Antibody design against a loop-rich site on the endoribonuclease YoeB

The site considered here on the bacterial endoribonuclease YoeB poses a problem of mixed chemistry. Built mostly from loops, it places carboxylates and basic side chains beside aromatic rings and prolines. An antibody Fv must cover the nonpolar surface while compensating the polar groups that it removes from water. All structures and effects on binding described below come from computation, and experiments would be needed to confirm them.

Target sequence: MRKLSFHTEGRDDLMWWVEHDRRIAKKIRKLMEGALRDPFGGSGKPEPLKHRGPNRWSRRITGEHRPAYAVADEEITVVSARGHY

Starting Fv: VH: QVQLVQSGAEVKKPGASVKVSCKAFGYTFLNYGMHWVRQAPGQGLEWVGWISIKKGKTNYAQKFQGRVTMTRDTSISTAYMELSRLRSDDTAVYYCARFAFSPGTDDIWGQGTMVTVSS VL: DIQMTQSPSSVSASVGDRVTIACRASESIGNILNWYQQRPGKAPQLLIYAARYLESGVPSRFSGSGSGTDFTLTINSLQPEDFATYYCQQQFRFPRTFGGGTKLEIK

A model of the two together, with the target as the first chain:
Amino acid sequence: MRKLSFHTEGRDDLMWWVEHDRRIAKKIRKLMEGALRDPFGGSGKPEPLKHRGPNRWSRRITGEHRPAYAVADEEITVVSARGHY
Amino acid sequence: QVQLVQSGAEVKKPGASVKVSCKAFGYTFLNYGMHWVRQAPGQGLEWVGWISIKKGKTNYAQKFQGRVTMTRDTSISTAYMELSRLRSDDTAVYYCARFAFSPGTDDIWGQGTMVTVSS
Amino acid sequence: DIQMTQSPSSVSASVGDRVTIACRASESIGNILNWYQQRPGKAPQLLIYAARYLESGVPSRFSGSGSGTDFTLTINSLQPEDFATYYCQQQFRFPRTFGGGTKLEIK
């Protein structure tokens, strides 16, 4: 199974949620665990970010916030977890 | 245009080694891994292994572990697969392939390299 | 390793027919399954990724379904160019593994 990795911004965003709203941090964790099994479907209405480069996707946490992630052969990398793309 | 171009056909004797090259054109080589897949005559597809172009990390199918080495040279956008201690059942077409997970035509396969192992 | 079992191994059909090809994984792979078409003497070509999404340029007569362990490729209204061998492949784990193939032949 692919590993879940974090770019600096994605990690900092996740830690921001841990400090400000742990419910959202838990949602991010669950969404990303779902993406490991189904990167292109499942919860959060995943959608491709075609204009952001290849293999980039987002999932919805709230109306305001959509985590972005990159899919590769060996890992899924969380690029950001606050705001929209 | 995006493509993968492989080295030409090889004829080898049992016990020899072969090194197949796969040159990438038209995309950022470092952004994708490279897979190798073979197909014996009249048979199905068999995954041989993978290399991370960025990191050089590899993963090989168990049956090839100890006999296959995958490398790359990023200065010339080329991946390599070397298979040693060849035997007749290694006779196959060997493909390189770049996989992608975006909408559109991002899955790219080389033309294949026939490797024939005969005494 | 995840074993991929394809059935049938071959099928004879006529232009205009509907054909269904099955693929089963030995453990759950989520939706991370591809379908490939291979014509004689050519490299495989991706038809469907993530179990159900058509690759660019693939005719709408191709469709994929399933999740977990059981997956299906369906070809509606076969055309002469569809007579080829079809493979499923899982990309959920290393090593990547292919099904044994289904040869689709003209009747």
């Amino acid at each position: 199974m692919r590993k879940l990795s974090f770019h600096t911004e994605g990690r900092d965003d996740l830690m921001w949620w841990v400090e400000h709203d742990r419910r959202i941090a838990k949602k991010i964790r669950k969404l990303m665990e779902g993406a490991l099994r189904d990167p292109f479907g499942g919860s959060g209405k995943p959608e491709p970010l075609k204009h952001r480069g290849p293999n980039r996707w987002s999932r919805r946490i709230t109306g305001e916030h959509r985590p972005a992630y990159a899919v590769a052969d060996e890992e899924i990398t969380v690029v950001s977890a606050r705001g929209h793309y | 245009q995006v493509q993968l171009v492989q080295s030409g056909a090889e004829v080898k004797k049992p016990g020899a080694s072969v090194k197949v090259s796969c040159k990438a054109f038209g995309y950022t080589f470092l952004n994708y891994g490279m897979h190798w897949v073979r197909q014996a005559p009249g048979q199905g597809l068999e995954w041989v292994g993978w290399i991370s172009i960025k990191k050089g990390k590899t993963n090989y199918a168990q049956k090839f572990q100890g006999r296959v080495t995958m490398t790359r040279d990023t200065s010339i956008s080329t991946a390599y697969m070397e298979l040693s201690r060849l035997r007749s059942d290694d006779t196959a077409v060997y493909y390189c392939a770049r996989f992608a997970f975006s909408p559109g035509t991002d899955d790219i396969w080389g033309q294949g390299t026939m490797v024939t192992v005969s005494s | 390793d995840i074993q991929m079992t394809q059935s049938p191994s071959s099928v004879s059909a006529s232009v205009g027919d509907r054909v269904t090809i099955a693929c089963r994984a030995s453990e759950s792979i989520g939706n991370i399954l591809n379908w490939y078409q291979q014509r004689p003497g050519k490299a495989p070509q991706l038809l469907i990724y993530a179990a159900r999404y058509l690759e660019s340029g693939v005719p709408s007569r191709f469709s994929g379904s399933g999740s977990g362990t059981d997956f299906t490729l369906t070809i509606n209204s076969l055309q002469p160019e569809d007579f080829a061998t079809y493979y499923c492949q899982q990309q959920f784990r290393f090593p990547r593994t292919f099904g044994g193939g289904t040869k689709l032949e003209i009747k």

Residues are numbered sequentially along each chain. At the start, heavy-chain CDRs H1 and H2 meet target D73 and E74, CDR-H3 reaches target F40, N55 and W57, and the light chain covers target R2 and R37 to F40. Each variant is made from the template, meaning the best design so far, and compared with it.

(1) Light-chain I32->V and F94->R, tested together, are predicted to fall far behind the template. In CDR-L1, I32 rests against target R37 and P39, while F94 in CDR-L3 covers target D73 and E74. Valine shortens one side chain, and arginine trades the other's flat ring for a flexible cation. Although that charge looks suited to the acidic pair, the variant cannot be placed reliably on the target, and neither replacement can be blamed alone. Both are dropped.

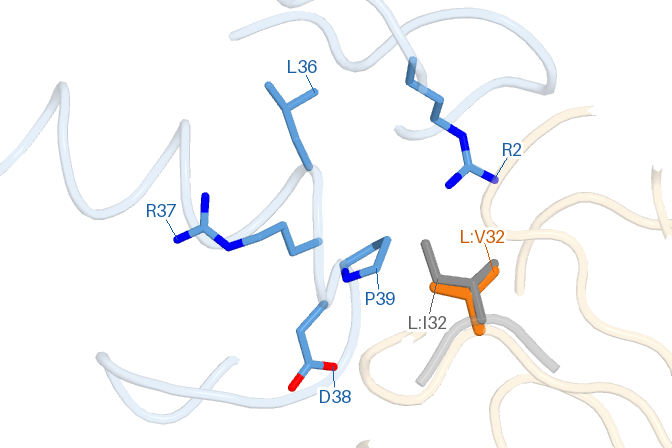
Light-chain I32->V is shown with target R2, L36, R37, D38 and P39, with the old side chain in gray, the new one in orange and target residues in blue. Only one of the repeated predictions is pictured each time, with dashes for its possible hydrogen bonds; some don't hold up in repeat predictions, and the text doesn't count them.

(2) For heavy-chain G33->N, the predicted outcome is a loss of affinity. This CDR-H1 glycine hydrogen-bonds to target D73 through its backbone. Asparagine could in principle make the same bond, but the variant yields no dependable complex, which suggests that a side chain crowds this close approach. Glycine stays.

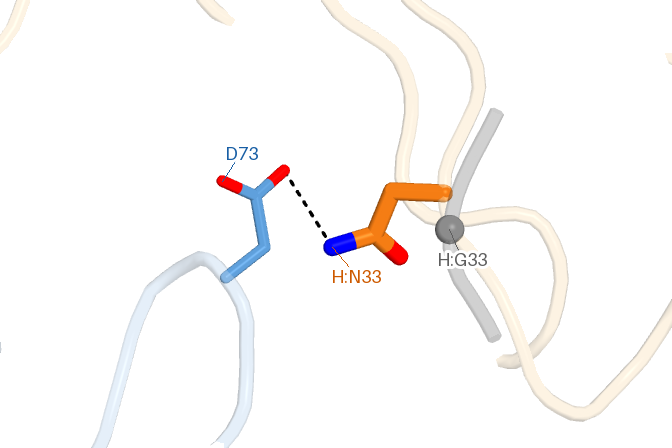
Heavy-chain G33->N is shown with target D73.

(3) Light-chain A50->D with Q91->Y seems to diminish predicted affinity greatly. A50 in CDR-L2 lies against target F40, and the backbone of Q91 in CDR-L3 bonds to target R2. A carboxylate beside a phenyl ring may be costly to desolvate, and tyrosine may be too bulky, but the variant's binding mode is too uncertain to tell. Neither replacement is kept.

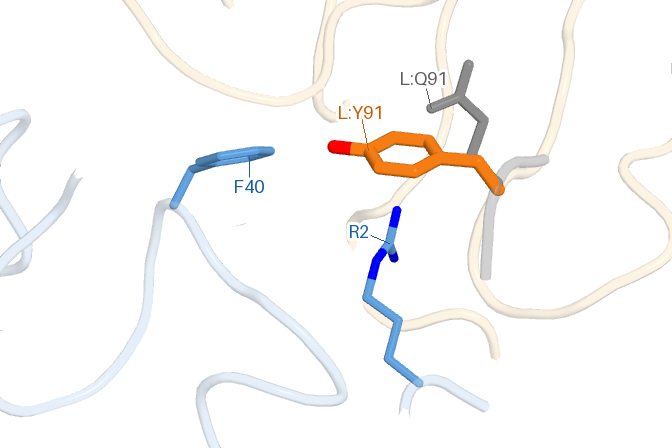
Light-chain Q91->Y is shown with target R2 and F40, with the variant laid onto the earlier design's pose.

(4) On this prediction, light-chain I29->E with F94->Q would make binding weaker. I29 in CDR-L1 only grazes target R37, whereas F94 covers target D73 and E74. No clear bound structure emerges. Loss of the ring, shared with variant 1, is one possible cause, and a charge replacing an isoleucine that may support its own loop is another. The template stands.

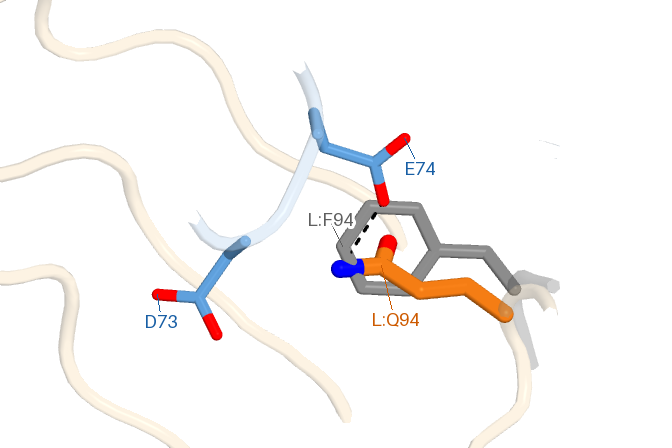
Light-chain F94->Q is shown with target D73 and E74.

(5) It seems that heavy-chain F99->V, placed in the template, is inconsequential for predicted binding. Either side chain at this CDR-H3 position makes only marginal contact with target D73, so the ring apparently adds little. Light-chain Q91 loses its bond to target R2, and light-chain F94 its contact with target D73, without evident cost. The replacement is not adopted.

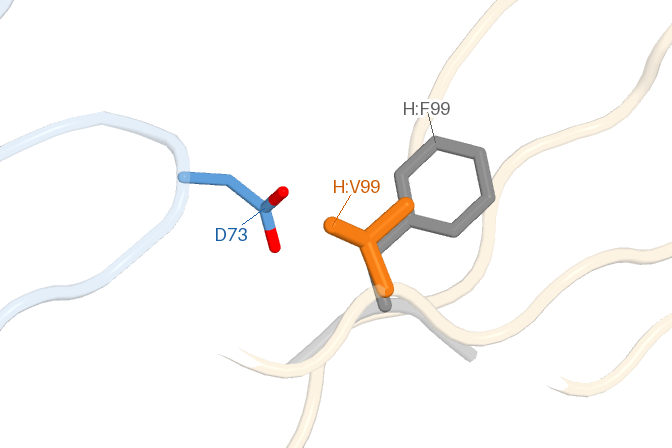
Heavy-chain F99->V is shown with target D73.

(6) If heavy-chain H35->Y is tested, it is expected to come out far behind the template. H35 in CDR-H1 both touches target D73 and hydrogen-bonds to it, whereas the variant has no convincing fit. Tyrosine can also donate a hydrogen bond, but its longer reach probably does not suit the space that the imidazole fills. Histidine is retained.

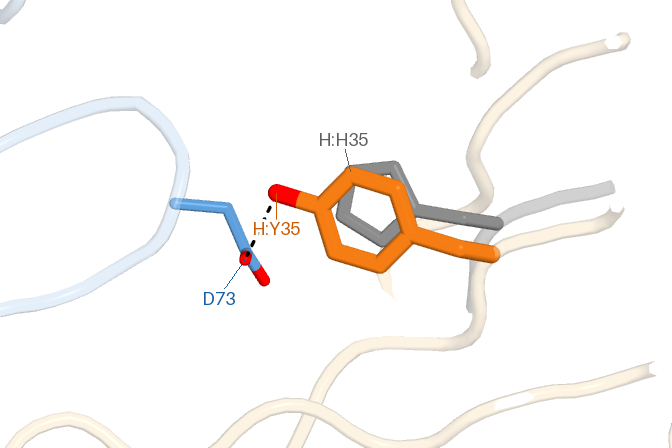
Heavy-chain H35->Y is shown with target D73.

(7) For heavy-chain F101->Y, the prediction is essentially no change in affinity. This CDR-H3 residue nestles among target F40, N55, V71, A72 and D73, with backbone hydrogen bonds to target N55 and W57. Tyrosine preserves all of this and adds a bond to target D73, while light-chain N31 loses its packing against target D38. The new bond may only repay the cost of desolvating the hydroxyl. The template is unchanged.

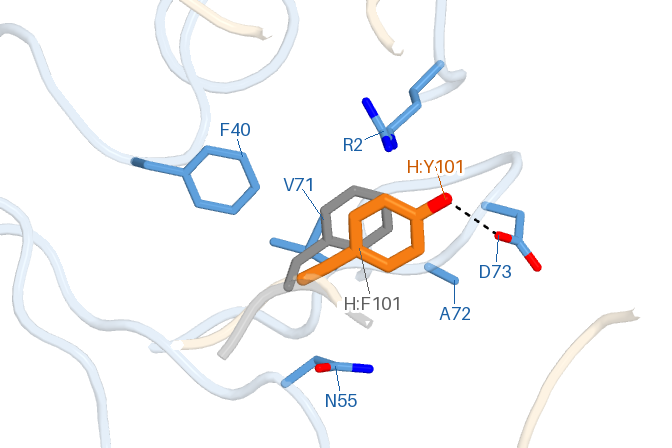
Heavy-chain F101->Y is shown with target R2, F40, N55, V71, A72 and D73.

(8) Heavy-chain F101->Y combined with light-chain I32->N seems to enhance predicted affinity. Y101 again bonds to target D73. Light-chain position 32 gives up its packing against target R37 and P39, and instead hydrogen-bonds to target R2 and meets target F40. Heavy-chain S102 and T105 also close against target N55, with T105 bonding to its backbone. Since tyrosine alone is neutral, the gain points to the asparagine, at least alongside Y101, plausibly because its amide can accept a bond from arginine. Both replacements enter the template.

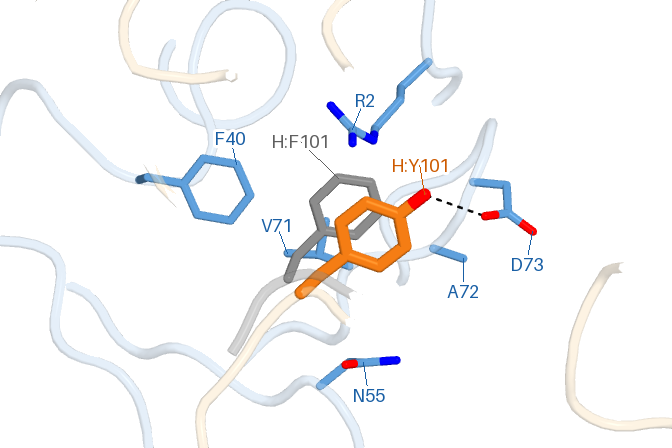
Heavy-chain F101->Y is shown among target R2, F40, N55, V71, A72 and D73.

(9) As modelled, heavy-chain A100->L would make binding weaker. Alanine and leucine alike only brush target N55, but heavy-chain T105 loses a hydrogen bond and its packing there. The added bulk thus appears to disturb CDR-H3 without gaining useful surface. Alanine stays.

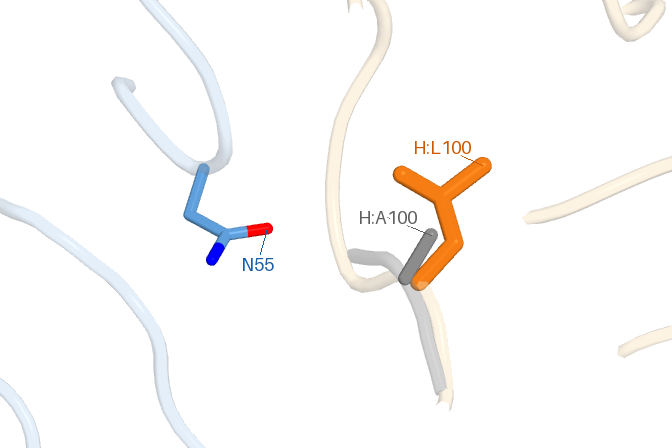
Heavy-chain A100->L is shown with target N55.

(10) It seems that heavy-chain G33->L and light-chain Y53->F together are highly unfavorable to predicted binding. In the template, G33 bonds to target D73, and Y53 in CDR-L2 now lies against target P48 and W57. The variant's contacts cannot be established. Phenylalanine keeps the ring, so crowding at position 33, consistent with variant 2, is the likelier cause, although the lost hydroxyl may contribute. Both are discarded.

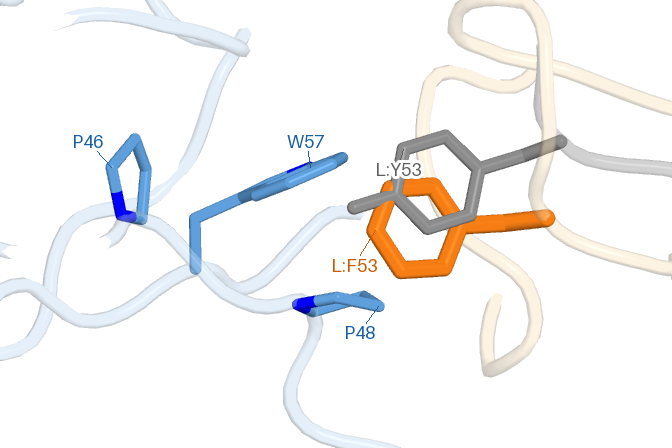
Light-chain Y53->F is shown with target P46, P48 and W57.

(11) A variant with heavy-chain H35->K and K57->S plus light-chain Y49->M is expected to trail the template by a wide margin. It removes the imidazole that bonds to target D73, the CDR-H2 lysine that forms a salt bridge with target E74, and a framework ring that skims target W57. No trustworthy complex results. Offering lysine to the aspartate evidently does not rescue this combination, but the individual effects cannot be separated. None is carried forward.

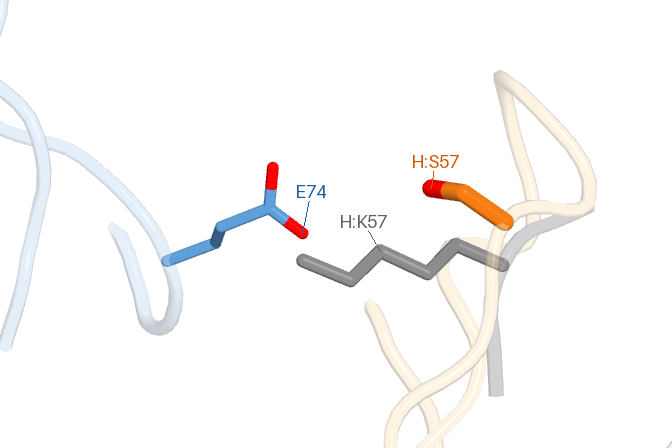
Heavy-chain K57->S is shown with target E74.

(12) For heavy-chain Y101->F with light-chain R96->T, the predicted outcome is reduced affinity. Phenylalanine keeps its packing but forfeits the bond to target D73. R96 in CDR-L3 bonds to the backbone of that aspartate, whereas threonine makes no consistent contact. Heavy-chain G33 also loses its bond there, and light-chain N31 and F92 lose packing against target D38 and M1, respectively. Weakening this network apparently outweighs any relief of repulsion between R96 and target R2. The template keeps Y101 and R96.

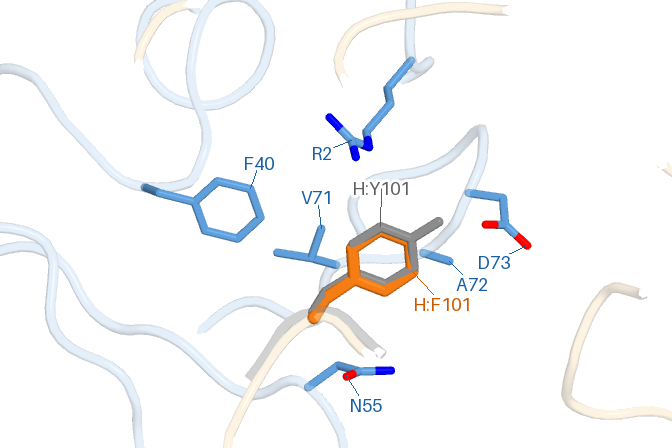
Heavy-chain Y101->F is shown with target R2, F40, N55, V71, A72 and D73.

(13) Heavy-chain G33->N and K57->N with light-chain Y53->E seem to diminish computed affinity sharply. The first is already unfavorable alone, the second removes the charge paired with target E74, and the third puts a carboxylate where a ring covers target P48 and W57. Each could contribute, but the bound arrangement is unresolved. All are dropped.

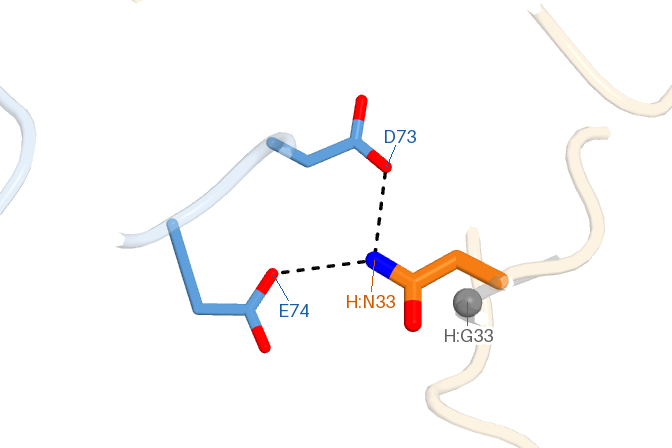
Heavy-chain G33->N is shown with target D73 and E74.

(14) On this prediction, heavy-chain S102->G would make binding stronger. Glycine keeps a backbone bond to target N55 but surrenders the serine's side-chain bond and its packing against target N55 and W57. Heavy-chain T105 also leaves target N55. In exchange, heavy-chain P103 gains contact with target L49 and a backbone-to-backbone bond with target N55, and heavy-chain Y101 reaches target R2. Glycine's small size and conformational freedom probably let CDR-H3 settle more favorably. This variant becomes the template.

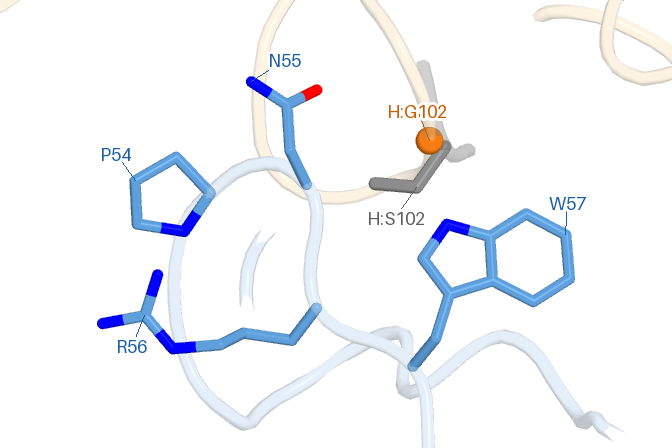
Heavy-chain S102->G is shown with target P54, N55, R56 and W57.

(15) Placed in the template, heavy-chain D106->N appears inconsequential for predicted binding. Neither the acid nor the amide at this CDR-H3 position holds a lasting contact with the target, which may explain why the charge matters little. Heavy-chain K57 loses its packing against target E74 with no apparent penalty. The template remains as it is.

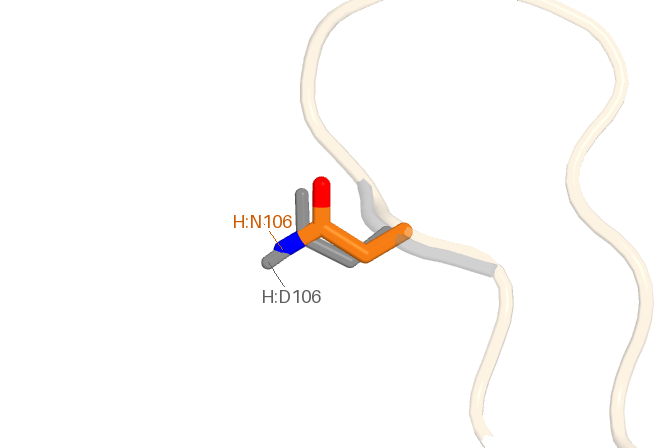
Heavy-chain D106->N is shown, with no target residue close enough to be drawn.

(16) If heavy-chain D106->N is tested with light-chain Q91->N and F92->Y, the variant is predicted to come out ahead of the template. N106 still makes no stable contact, N91 retains the backbone bond to target R2, and Y92, like phenylalanine, only skirts target M1 and R37. The contacts therefore do not explain the gain. Variant 15 suggests that the CDR-L3 pair is involved, though neither member is isolated. All three replacements are kept.

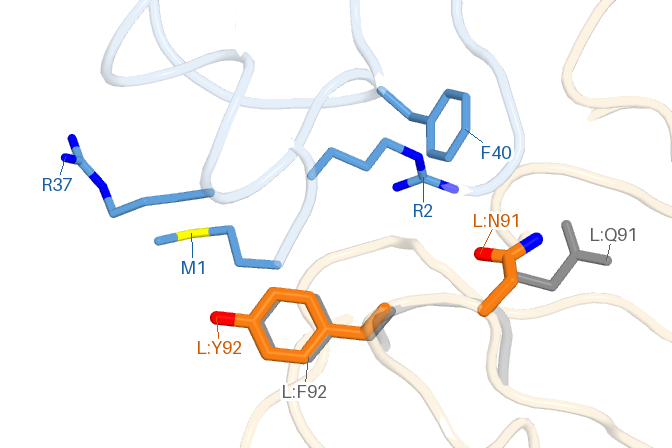
Light-chain F92->Y and Q91->N are shown with target M1, R2, R37 and F40.

Variant 16 is the best design overall and is predicted to bind far better than the starting Fv, with a confidently modelled interface. It carries heavy-chain F101->Y, S102->G and D106->N, and light-chain I32->N, Q91->N and F92->Y.

Final Fv: VH: QVQLVQSGAEVKKPGASVKVSCKAFGYTFLNYGMHWVRQAPGQGLEWVGWISIKKGKTNYAQKFQGRVTMTRDTSISTAYMELSRLRSDDTAVYYCARFAYGPGTNDIWGQGTMVTVSS VL: DIQMTQSPSSVSASVGDRVTIACRASESIGNNLNWYQQRPGKAPQLLIYAARYLESGVPSRFSGSGSGTDFTLTINSLQPEDFATYYCQQNYRFPRTFGGGTKLEIK

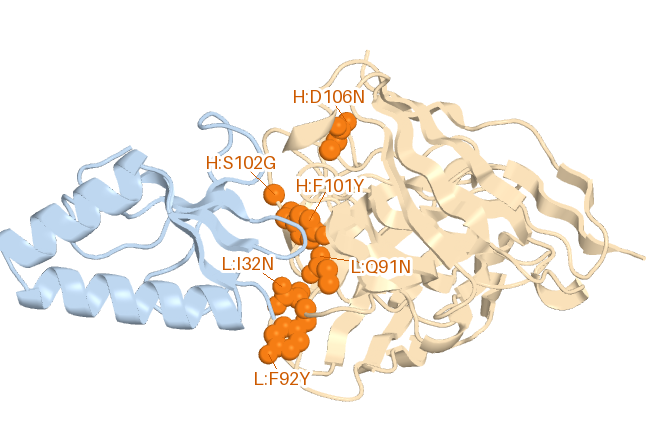
The whole final complex is shown with the target in pale blue, the binder in pale orange and the side chains that differ from the start as orange spheres.

The predictions favor a binder that surrounds target D73 with hydrogen bonds, supplied by heavy-chain G33, H35, W50 and Y101 and light-chain R96, while heavy-chain K57 pairs with target E74. In CDR-H3 they favor an aromatic ring at position 101, flanked by small residues and followed by P103, so that the loop's backbone can meet target N55. On the light chain, they favor asparagine at 32 toward target R2, with A50 and Y53 covering the nonpolar patch of target F40, P48 and W57. Light-chain N91 and Y92 and heavy-chain N106 are supported only as a set.

The clearest thing to avoid is added bulk at heavy-chain positions 33, 35 and 100. Carboxylates facing the nonpolar patch and the loss of light-chain F94, light-chain R96 or heavy-chain K57 also accompany weaker predicted binding, although that evidence comes only from combined replacements.